A nanobody against a thioredoxin-like protein from Caldivirga

The target is a thioredoxin-like fold domain-containing protein from Caldivirga, possibly represented here by a single domain. Its site combines several loops with one face of a helix. The binder is a 126-residue nanobody whose binding loops are CDR1, CDR2 and CDR3.

Target sequence: MEVIVITASWDVHLGFIKYHCRRLLRKGIPCEVTMINNNDAKELLIKYGVKNGIIRIPTVLVLSKNGVNVIDVYQLRSL

Starting nanobody: EVQLVESGGGLVQPGGSLRLSCAASGRTSSIFVMAWFRQAPGQEREFVAGILVRDGFTLYADSVRGRFTNSRDNSKNTLYLQMNSLRAEDTAVYYCAAFKRPGGDIRLHASSFDYWGQGTLVTVSS

The two are predicted to dock like this:
Amino acid sequence: MEVIVITASWDVHLGFIKYHCRRLLRKGIPCEVTMINNNDAKELLIKYGVKNGIIRIPTVLVLSKNGVNVIDVYQLRSL
Amino acid sequence: EVQLVESGGGLVQPGGSLRLSCAASGRTSSIFVMAWFRQAPGQEREFVAGILVRDGFTLYADSVRGRFTNSRDNSKNTLYLQMNSLRAEDTAVYYCAAFKRPGGDIRLHASSFDYWGQGTLVTVSS
């Protein structure tokens, strides 16, 4: 299992994201925080974080052998 | 506080190109999103293209993807829309719009935008 968080410098959740991403890393779960101005992050955001005219910031992806799941940012706490 | 002025509209044949400009002035430093909308007669304003100004992230309506390109000149506070391969259904008044207050999610619906230009008419006709 691997976690990718796509966010922006103005995201009010940054403190929460950074805290829980560090916690996951201590548990041996890869967790990356990336900004939407990164080219790879832009592609993931378009694919998974844009729906019905809404750009979701942050977009939180859980990657496994079974695919990519999008979760709510507060669900980072439960992983 | 923010004024938006569109220019570059006109009459063009199908398959032709136009470039629209939107000059922003006033208290522009806090603009987070700029976008183009269009409105055909009897229709609601529809999203065409947008840019998250501070991040450079661009998004397009499916109907224009691959034909229109959004870009920005930061030194002039100007948003451009390059429109290629124009079709009759692209005929509309094109509006520039801006939005200052991101709270997380960015909603690309006309009701979310605080500032609007006067519009510029694009007519695609053979």
């Amino acid at each position: 299992m691997e976690v990718i968080v796509i966010t922006a410098s103005w995201d009010v959740h940054l403190g929460f994201i950074k805290y829980h991403c560090r916690r996951l890393l201590r548990k041996g779960i890869p967790c990356e925080v990336t900004m939407i101005n990164n080219n790879d992050a832009k592609e993931l955001l378009i694919k998974y974080g844009v729906k019905n005219g809404i750009i979701r910031i942050p977009t939180v992806l859980v990657l496994s052998k079974n695919g990519v799941n999008v979760i709510d940012v507060y669900q980072l706490r439960s992983l | 506080e923010v004024q938006l002025v569109e220019s570059g509209g006109g009459l063009v044949q199908p398959g032709g190109s136009l470039r629209l400009s939107c000059a922003a002035s006033g208290r522009t430093s806090s603009i987070f999103v700029m976008a183009w909308f269009r409105q055909a007669p009897g229709q609601e304003r529809e999203f065409v293209a947008g840019i998250l100004v501070r991040d450079g992230f661009t998004l397009y309506a499916d109907s224009v993807r691959g034909r229109f390109t959004n870009s920005r000149d930061n030194s002039k506070n100007t948003l451009y829309l390059q429109m290629n391969s124009l079709r009759a259904e692209d005929t509309a008044v094109y509006y520039c719009a801006a939005f200052k207050r991101p709270g997380g999610d960015i909603r690309l619906h006309a009701s979310s935008f605080d500032y609007w230009g006067q519009g510029t008419l694009v007519t695609v006709s053979s």

Residues are numbered sequentially along each chain, without antibody numbering conventions. The target's helix presents Lys42, Leu45 and Ile46, while its loops present Trp10, Ile36, Asn37 and the stretch from Val50 to Ile57.

All structures and binding outcomes here are computed predictions, and none has been measured. Each candidate is made from, and compared with, the best design so far, called the reference.

The first candidate combines p.Gly56Tyr and p.Leu108Ile, and loses to the starting design on predicted affinity. Gly56 in CDR2 only grazes target Lys42, while Leu108 in CDR3 rests on target Ile55 and shares a backbone hydrogen bond with target Gly53. The candidate cannot be placed reliably, so neither the added ring nor the altered branching can be singled out.

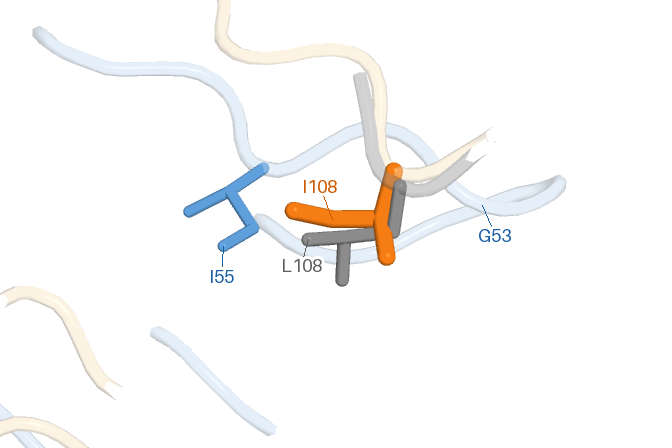
The p.Leu108Ile change near target Gly53 and Ile55, with the old side chain gray, the new one orange and target residues blue. Throughout, dashed lines are the polar contacts of just the one model drawn; a bond that most other predictions lack is treated as absent in the text.

Modelled with the target, the candidate carrying p.Asp105Lys and p.Ile106Val is seemingly a weaker binder. In CDR3, Asp105 lies against target Ile54 and Arg56 and hydrogen-bonds to the backbone of target Ile57. Lysine loses that bond and brings a positive charge near Arg56. Val106 keeps isoleucine's hold on target Ile55 but loses target Trp10. Charge repulsion is plausible, though the two changes are not separated.

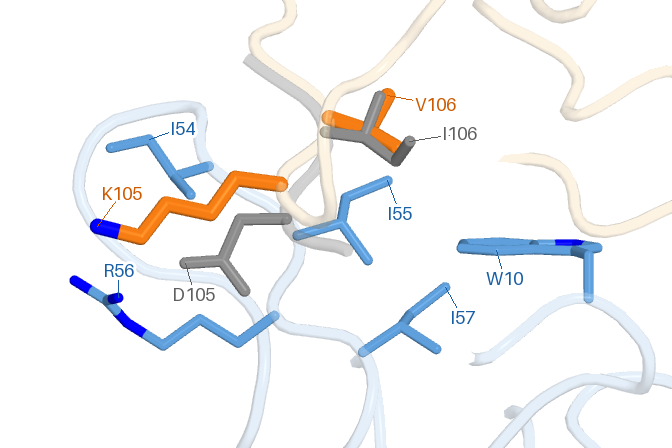
The p.Asp105Lys and p.Ile106Val changes beside target Trp10, Ile54, Ile55, Arg56 and Ile57.

With p.Ile106Val and p.His109Phe, predicted binding gets better. Val106 again retains side-chain contact and a backbone hydrogen bond with target Ile55. His109 in CDR3 has no steady partner, whereas phenylalanine lies on target Gly53 and Ile54. Covering that nonpolar surface may explain the gain, but credit belongs to the pair. Both changes enter the reference.

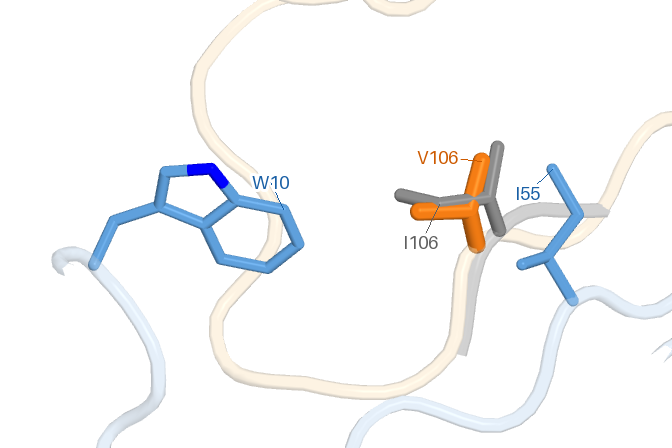
The p.Ile106Val change beside target Trp10 and Ile55.

When p.Phe32Asn with p.Asp55Arg is set against this reference, its computed binding is far inferior. Phe32 in CDR1 leans on target Trp10, and Asp55 in CDR2 hydrogen-bonds to that tryptophan while touching target Ile36. No dependable arrangement emerges for the candidate. Losing the aromatic ring, replacing an acceptor with a long cation, or both could be responsible.

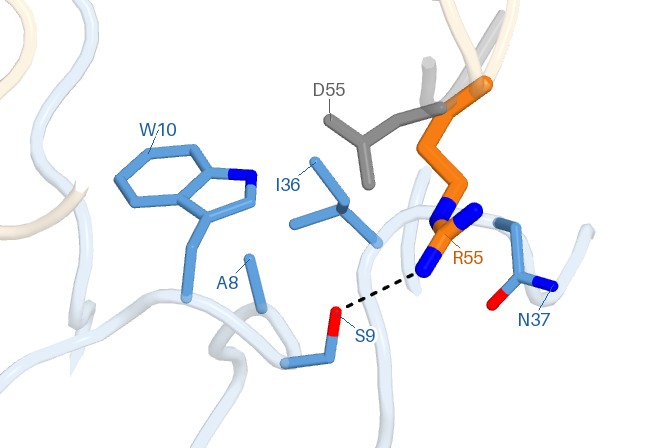
The p.Asp55Arg change near target Trp10, Ile36 and Asn37.

For p.Asp105Ile, modelled association is strongly disfavored. In the reference, Asp105 touches target Ile54 and hydrogen-bonds to the backbone of target Ile57 through both its side chain and its main chain. Isoleucine makes only glancing contacts, and binder Pro102 loses target Trp10. Despite the nonpolar neighbors, this position appears to need a hydrogen-bond acceptor.

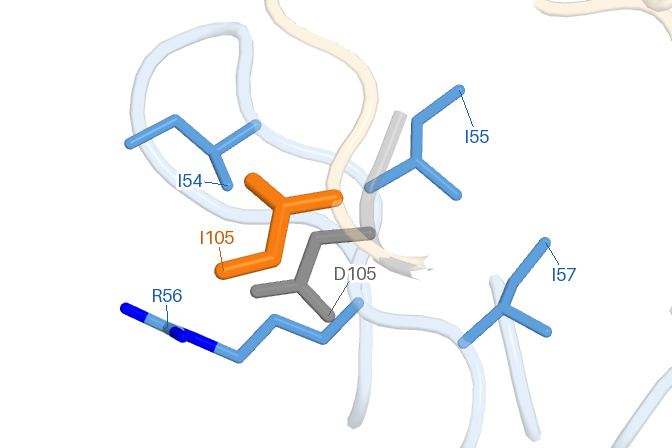
The p.Asp105Ile change beside target residues Ile54 to Ile57.

With p.Phe57Met and p.Arg107Gly, predicted engagement wanes sharply. Phe57 in CDR2 spans the target's helix and Ile55; methionine keeps the helix and reaches target Ile36 but gives up Ile55. Glycine in CDR3 forfeits arginine's contact with target Ile54. Binder Leu59 and Pro102 also lose target Val50 and Trp10, respectively, suggesting a widespread loosening that cannot be assigned to either change.

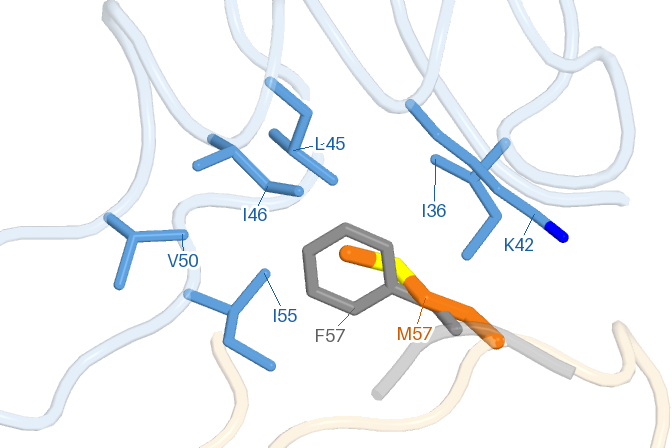
The p.Phe57Met change among target Ile36, Lys42, Leu45, Ile46, Val50 and Ile55.

The p.Leu108Gln candidate loses heavily on predicted affinity. Leucine covers target Ile55 beside its backbone bond to target Gly53, but with glutamine the complex has no reliable geometry. A polar amide is probably a poor partner for this hydrocarbon surface.

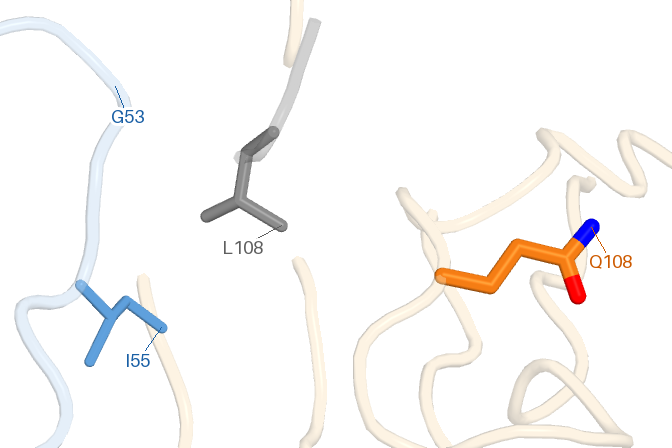
The p.Leu108Gln variant laid onto the earlier design's pose, beside target Gly53 and Ile55.

In the model, p.Val106Met is seemingly a much weaker binder. Valine sits on target Ile55 and pairs with its backbone, while the methionine candidate finds no convincing placement. Valine and isoleucine both branch near the backbone and favor extended chains, which may support this pairing better than a long, flexible side chain does.

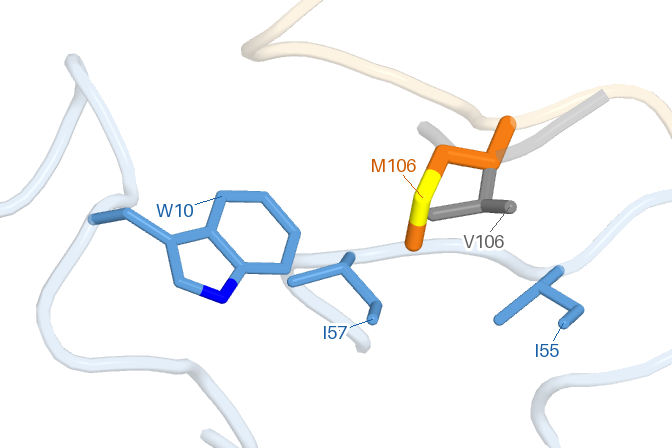
The p.Val106Met change near target Trp10, Ile55 and Ile57.

With p.Leu59Ser, predicted binding stays about where it was. Leu59 in CDR2 lies against target Val50 and Ile55, which serine merely brushes. Binder Phe57 picks up Val50 and may compensate. The reference keeps leucine.

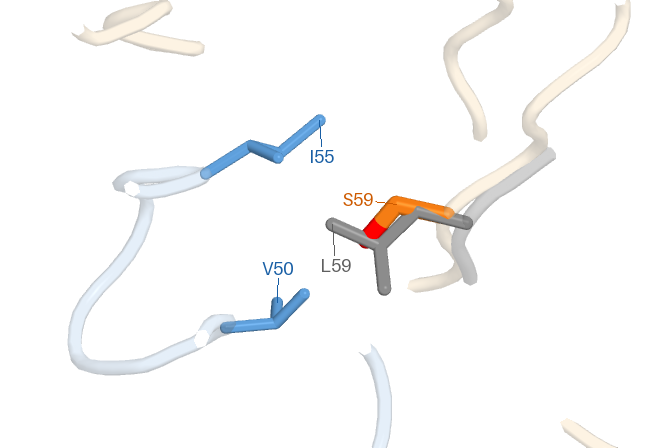
The p.Leu59Ser change beside target Val50 and Ile55.

Compared with the reference, p.Asp105Ala proves far inferior in computed binding. Alanine loses aspartate's hydrogen bonds to target Ile57 and scarcely reaches target Ile54. Since a small side chain also fares badly, the missing carboxylate seems a better explanation than crowding.

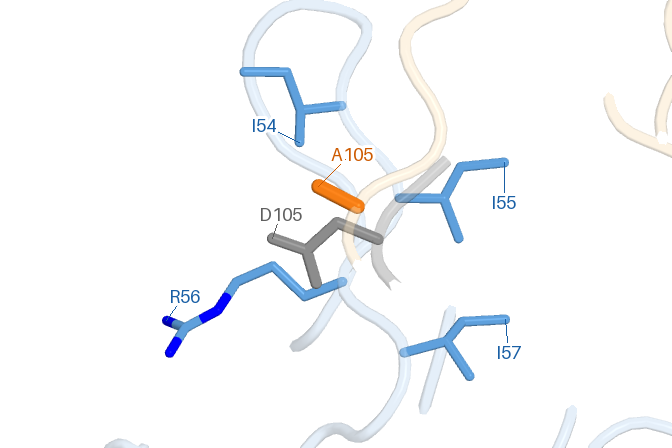
The p.Asp105Ala change beside target residues Ile54 to Ile57.

For p.Gly104Phe, predicted association is heavily disfavored. Gly104 in CDR3 skims target Trp10, Asp11 and Ile57. Phenylalanine finds target His13, but the neighboring binder Asp105 loses its side-chain bond to target Ile57. The ring may displace the loop, gaining one contact at the expense of a more valuable one.

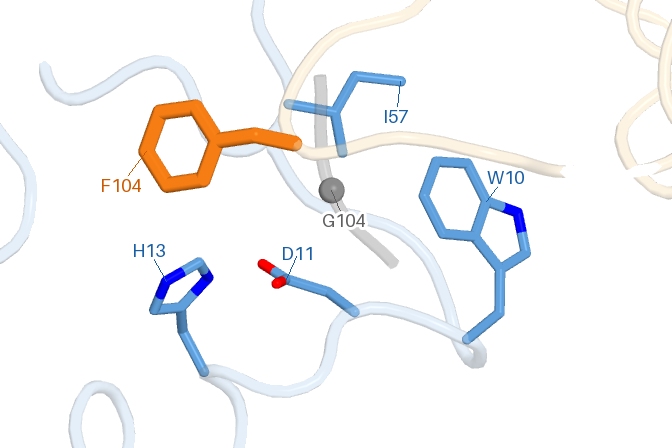
The p.Gly104Phe change near target Trp10, Asp11, His13 and Ile57.

With p.Asp105Tyr and p.Arg107Leu, modelled engagement falls steeply. Both original residues touch target Ile54, and the aspartate also bonds to target Ile57. The candidate's position is too uncertain to read new contacts. The result agrees with the other replacements of Asp105 and leaves the effect of leucine unknown.

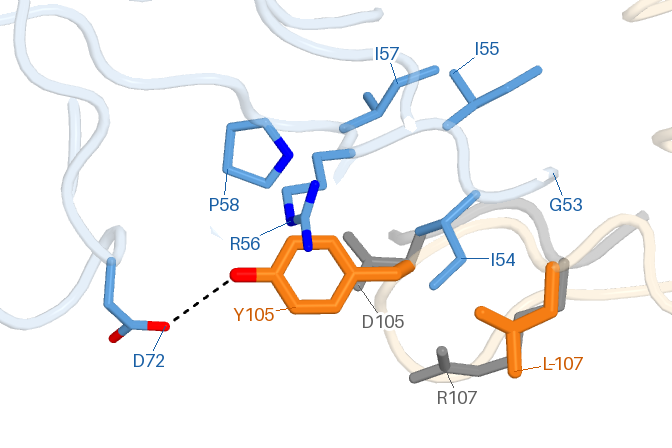
The p.Asp105Tyr and p.Arg107Leu changes near target residues Gly53 to Pro58 and Asp72.

The candidate with p.Phe57Trp and p.Arg107Ile loses by a wide margin on predicted affinity. It enlarges the ring that meets the target's helix and replaces the arginine resting on target Ile54, and no trustworthy complex results. Tryptophan may be too large, but the accompanying change prevents a firm conclusion.

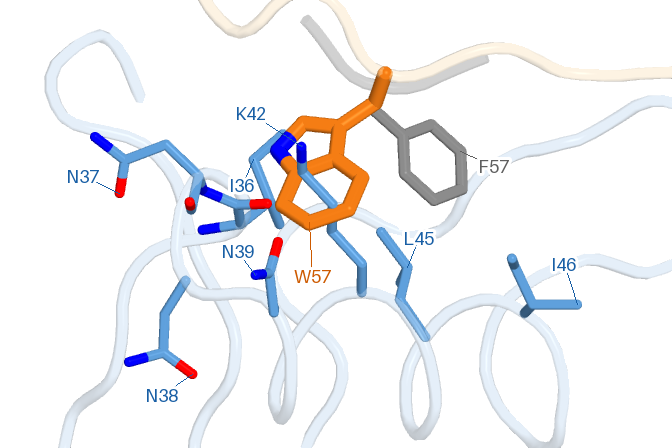
The p.Phe57Trp variant laid onto the earlier design's pose, near target Ile36, Lys42, Leu45 and Ile46.

Modelled in the complex, p.Phe109Pro appears to bind far more weakly. Proline hardly reaches target Gly53 and Ile54, which phenylalanine covers, and binder Asp105 loses its side-chain bond to target Ile57. Both the lost surface and a constrained CDR3 backbone may contribute.

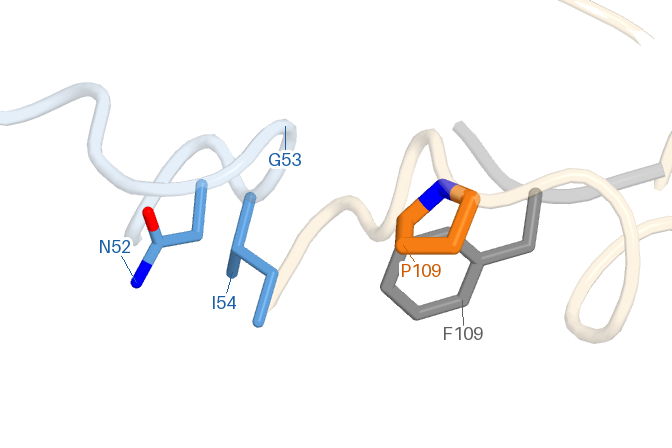
The p.Phe109Pro change beside target Asn52, Gly53 and Ile54.

With p.Asp105Lys alone, predicted binding gets much worse. Lysine preserves contact with target Ile54, but loses the bonds to target Ile57 and approaches the like-charged target Arg56. A new backbone bond from binder Gly104 to target Ile57 does not make up the difference. Repulsion probably adds to the loss of the carboxylate common to every replacement here.

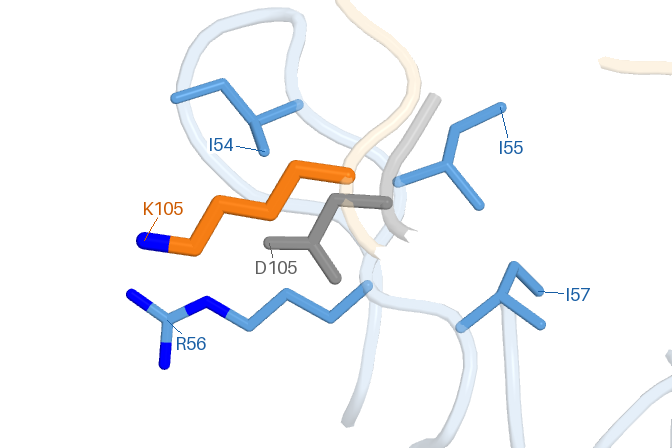
The p.Asp105Lys change beside target residues Ile54 to Ile57.

Set against the reference, p.Phe32Ile with p.Leu108Gln is far inferior in computed binding. The original residues meet target Trp10 and Ile55, respectively, and the candidate settles into no reliable arrangement. Glutamine alone already has this effect, so little can be learned about isoleucine at position 32.

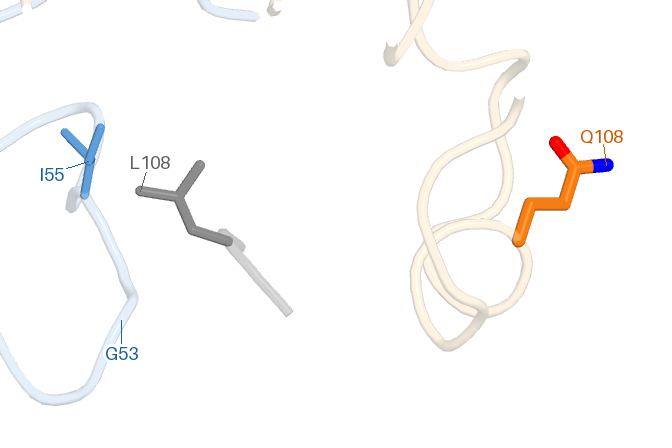
The p.Leu108Gln change, with the variant laid onto the earlier design's pose, beside target Gly53 and Ile55.

For p.Arg101Pro, predicted association is favored over the reference. Arg101 in CDR3 only grazes target Trp10, proline has no steady partner, and binder Pro102 loses its contact with that tryptophan. The contacts do not explain the gain, although proline might stiffen the loop in a useful shape. The change joins the reference.

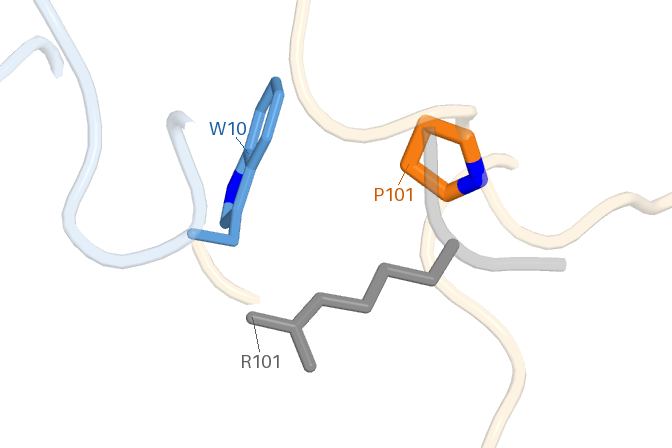
The p.Arg101Pro change near target Trp10.

With p.Phe57Tyr, modelled engagement drops markedly. Tyrosine keeps target Lys42, Leu45, Ile46 and Ile55, while exchanging target Val50 for Ile36. The only chemical difference is a hydroxyl, which may shift the ring or be costly to bury on this largely nonpolar patch.

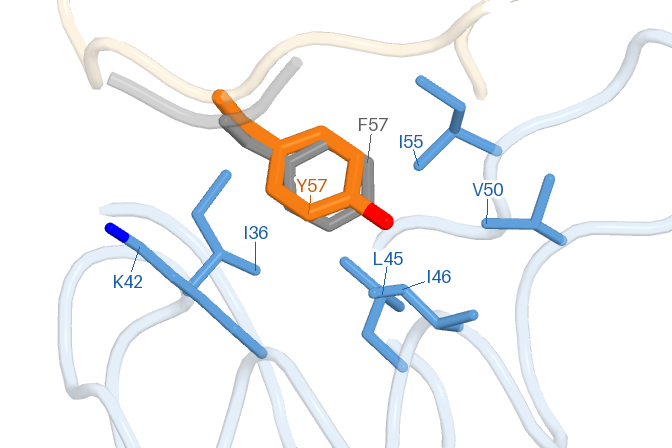
The p.Phe57Tyr change among target Ile36, Lys42, Leu45, Ile46, Val50 and Ile55.

The p.Asp55Glu candidate wins on predicted affinity. Glutamate preserves the hydrogen bond to target Trp10 and the contact with target Ile36, and adds a backbone-mediated hydrogen bond with target Lys42. Binder Arg54 gains a similar bond with target Asn37, and binder Phe57 reaches Ile36. The extra methylene seems to let CDR2 settle more fully while retaining its acceptor. This candidate becomes the reference.

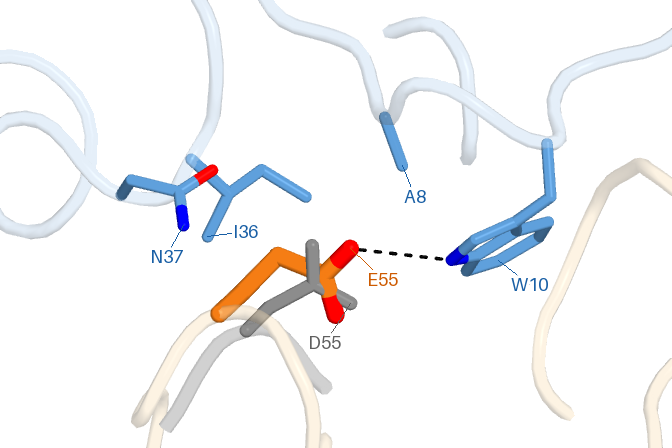
The p.Asp55Glu change near target Ala8, Trp10, Ile36 and Asn37.

The best design overall carries p.Asp55Glu, p.Arg101Pro, p.Ile106Val and p.His109Phe. It is predicted to bind far better than the starting nanobody, with a confidently modelled interface in which binder Pro101 and Val106 now both touch target Trp10.

Final nanobody: EVQLVESGGGLVQPGGSLRLSCAASGRTSSIFVMAWFRQAPGQEREFVAGILVREGFTLYADSVRGRFTNSRDNSKNTLYLQMNSLRAEDTAVYYCAAFKPPGGDVRLFASSFDYWGQGTLVTVSS

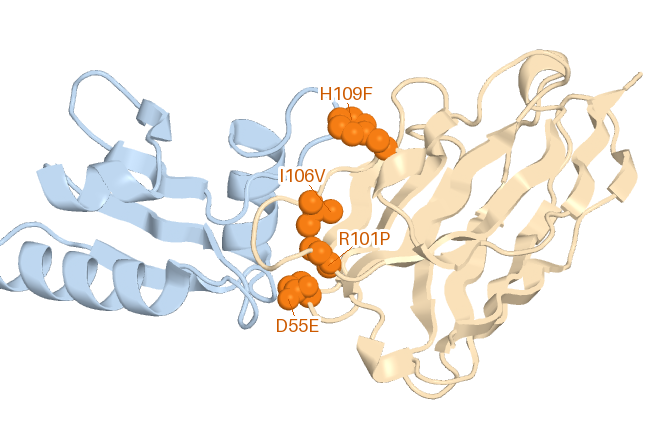
The whole final complex, with the target pale blue, the binder pale orange and side chains that differ from the start as orange spheres.

The predictions favor a CDR3 that follows the backbone of the target's Gly53 to Ile57 loop. They prefer glycine at binder position 104, aspartate at 105 to bond with target Ile57, a compact branched residue at 106 and leucine at 108 against target Ile55, and phenylalanine at 109 over target Gly53 and Ile54. Proline at 101 helps for reasons that remain uncertain. In CDR2, they favor phenylalanine at 57 against the target's helix and glutamate at 55 to bond with target Trp10, while position 59 tolerates serine. Binder Phe32 and Arg107 are prudent to keep, although neither is tested alone. The changes to avoid are loss of the carboxylate at 105, a positive charge beside target Arg56, a bulky ring at 104, methionine at 106, proline at 109, and polar groups at 57 or 108.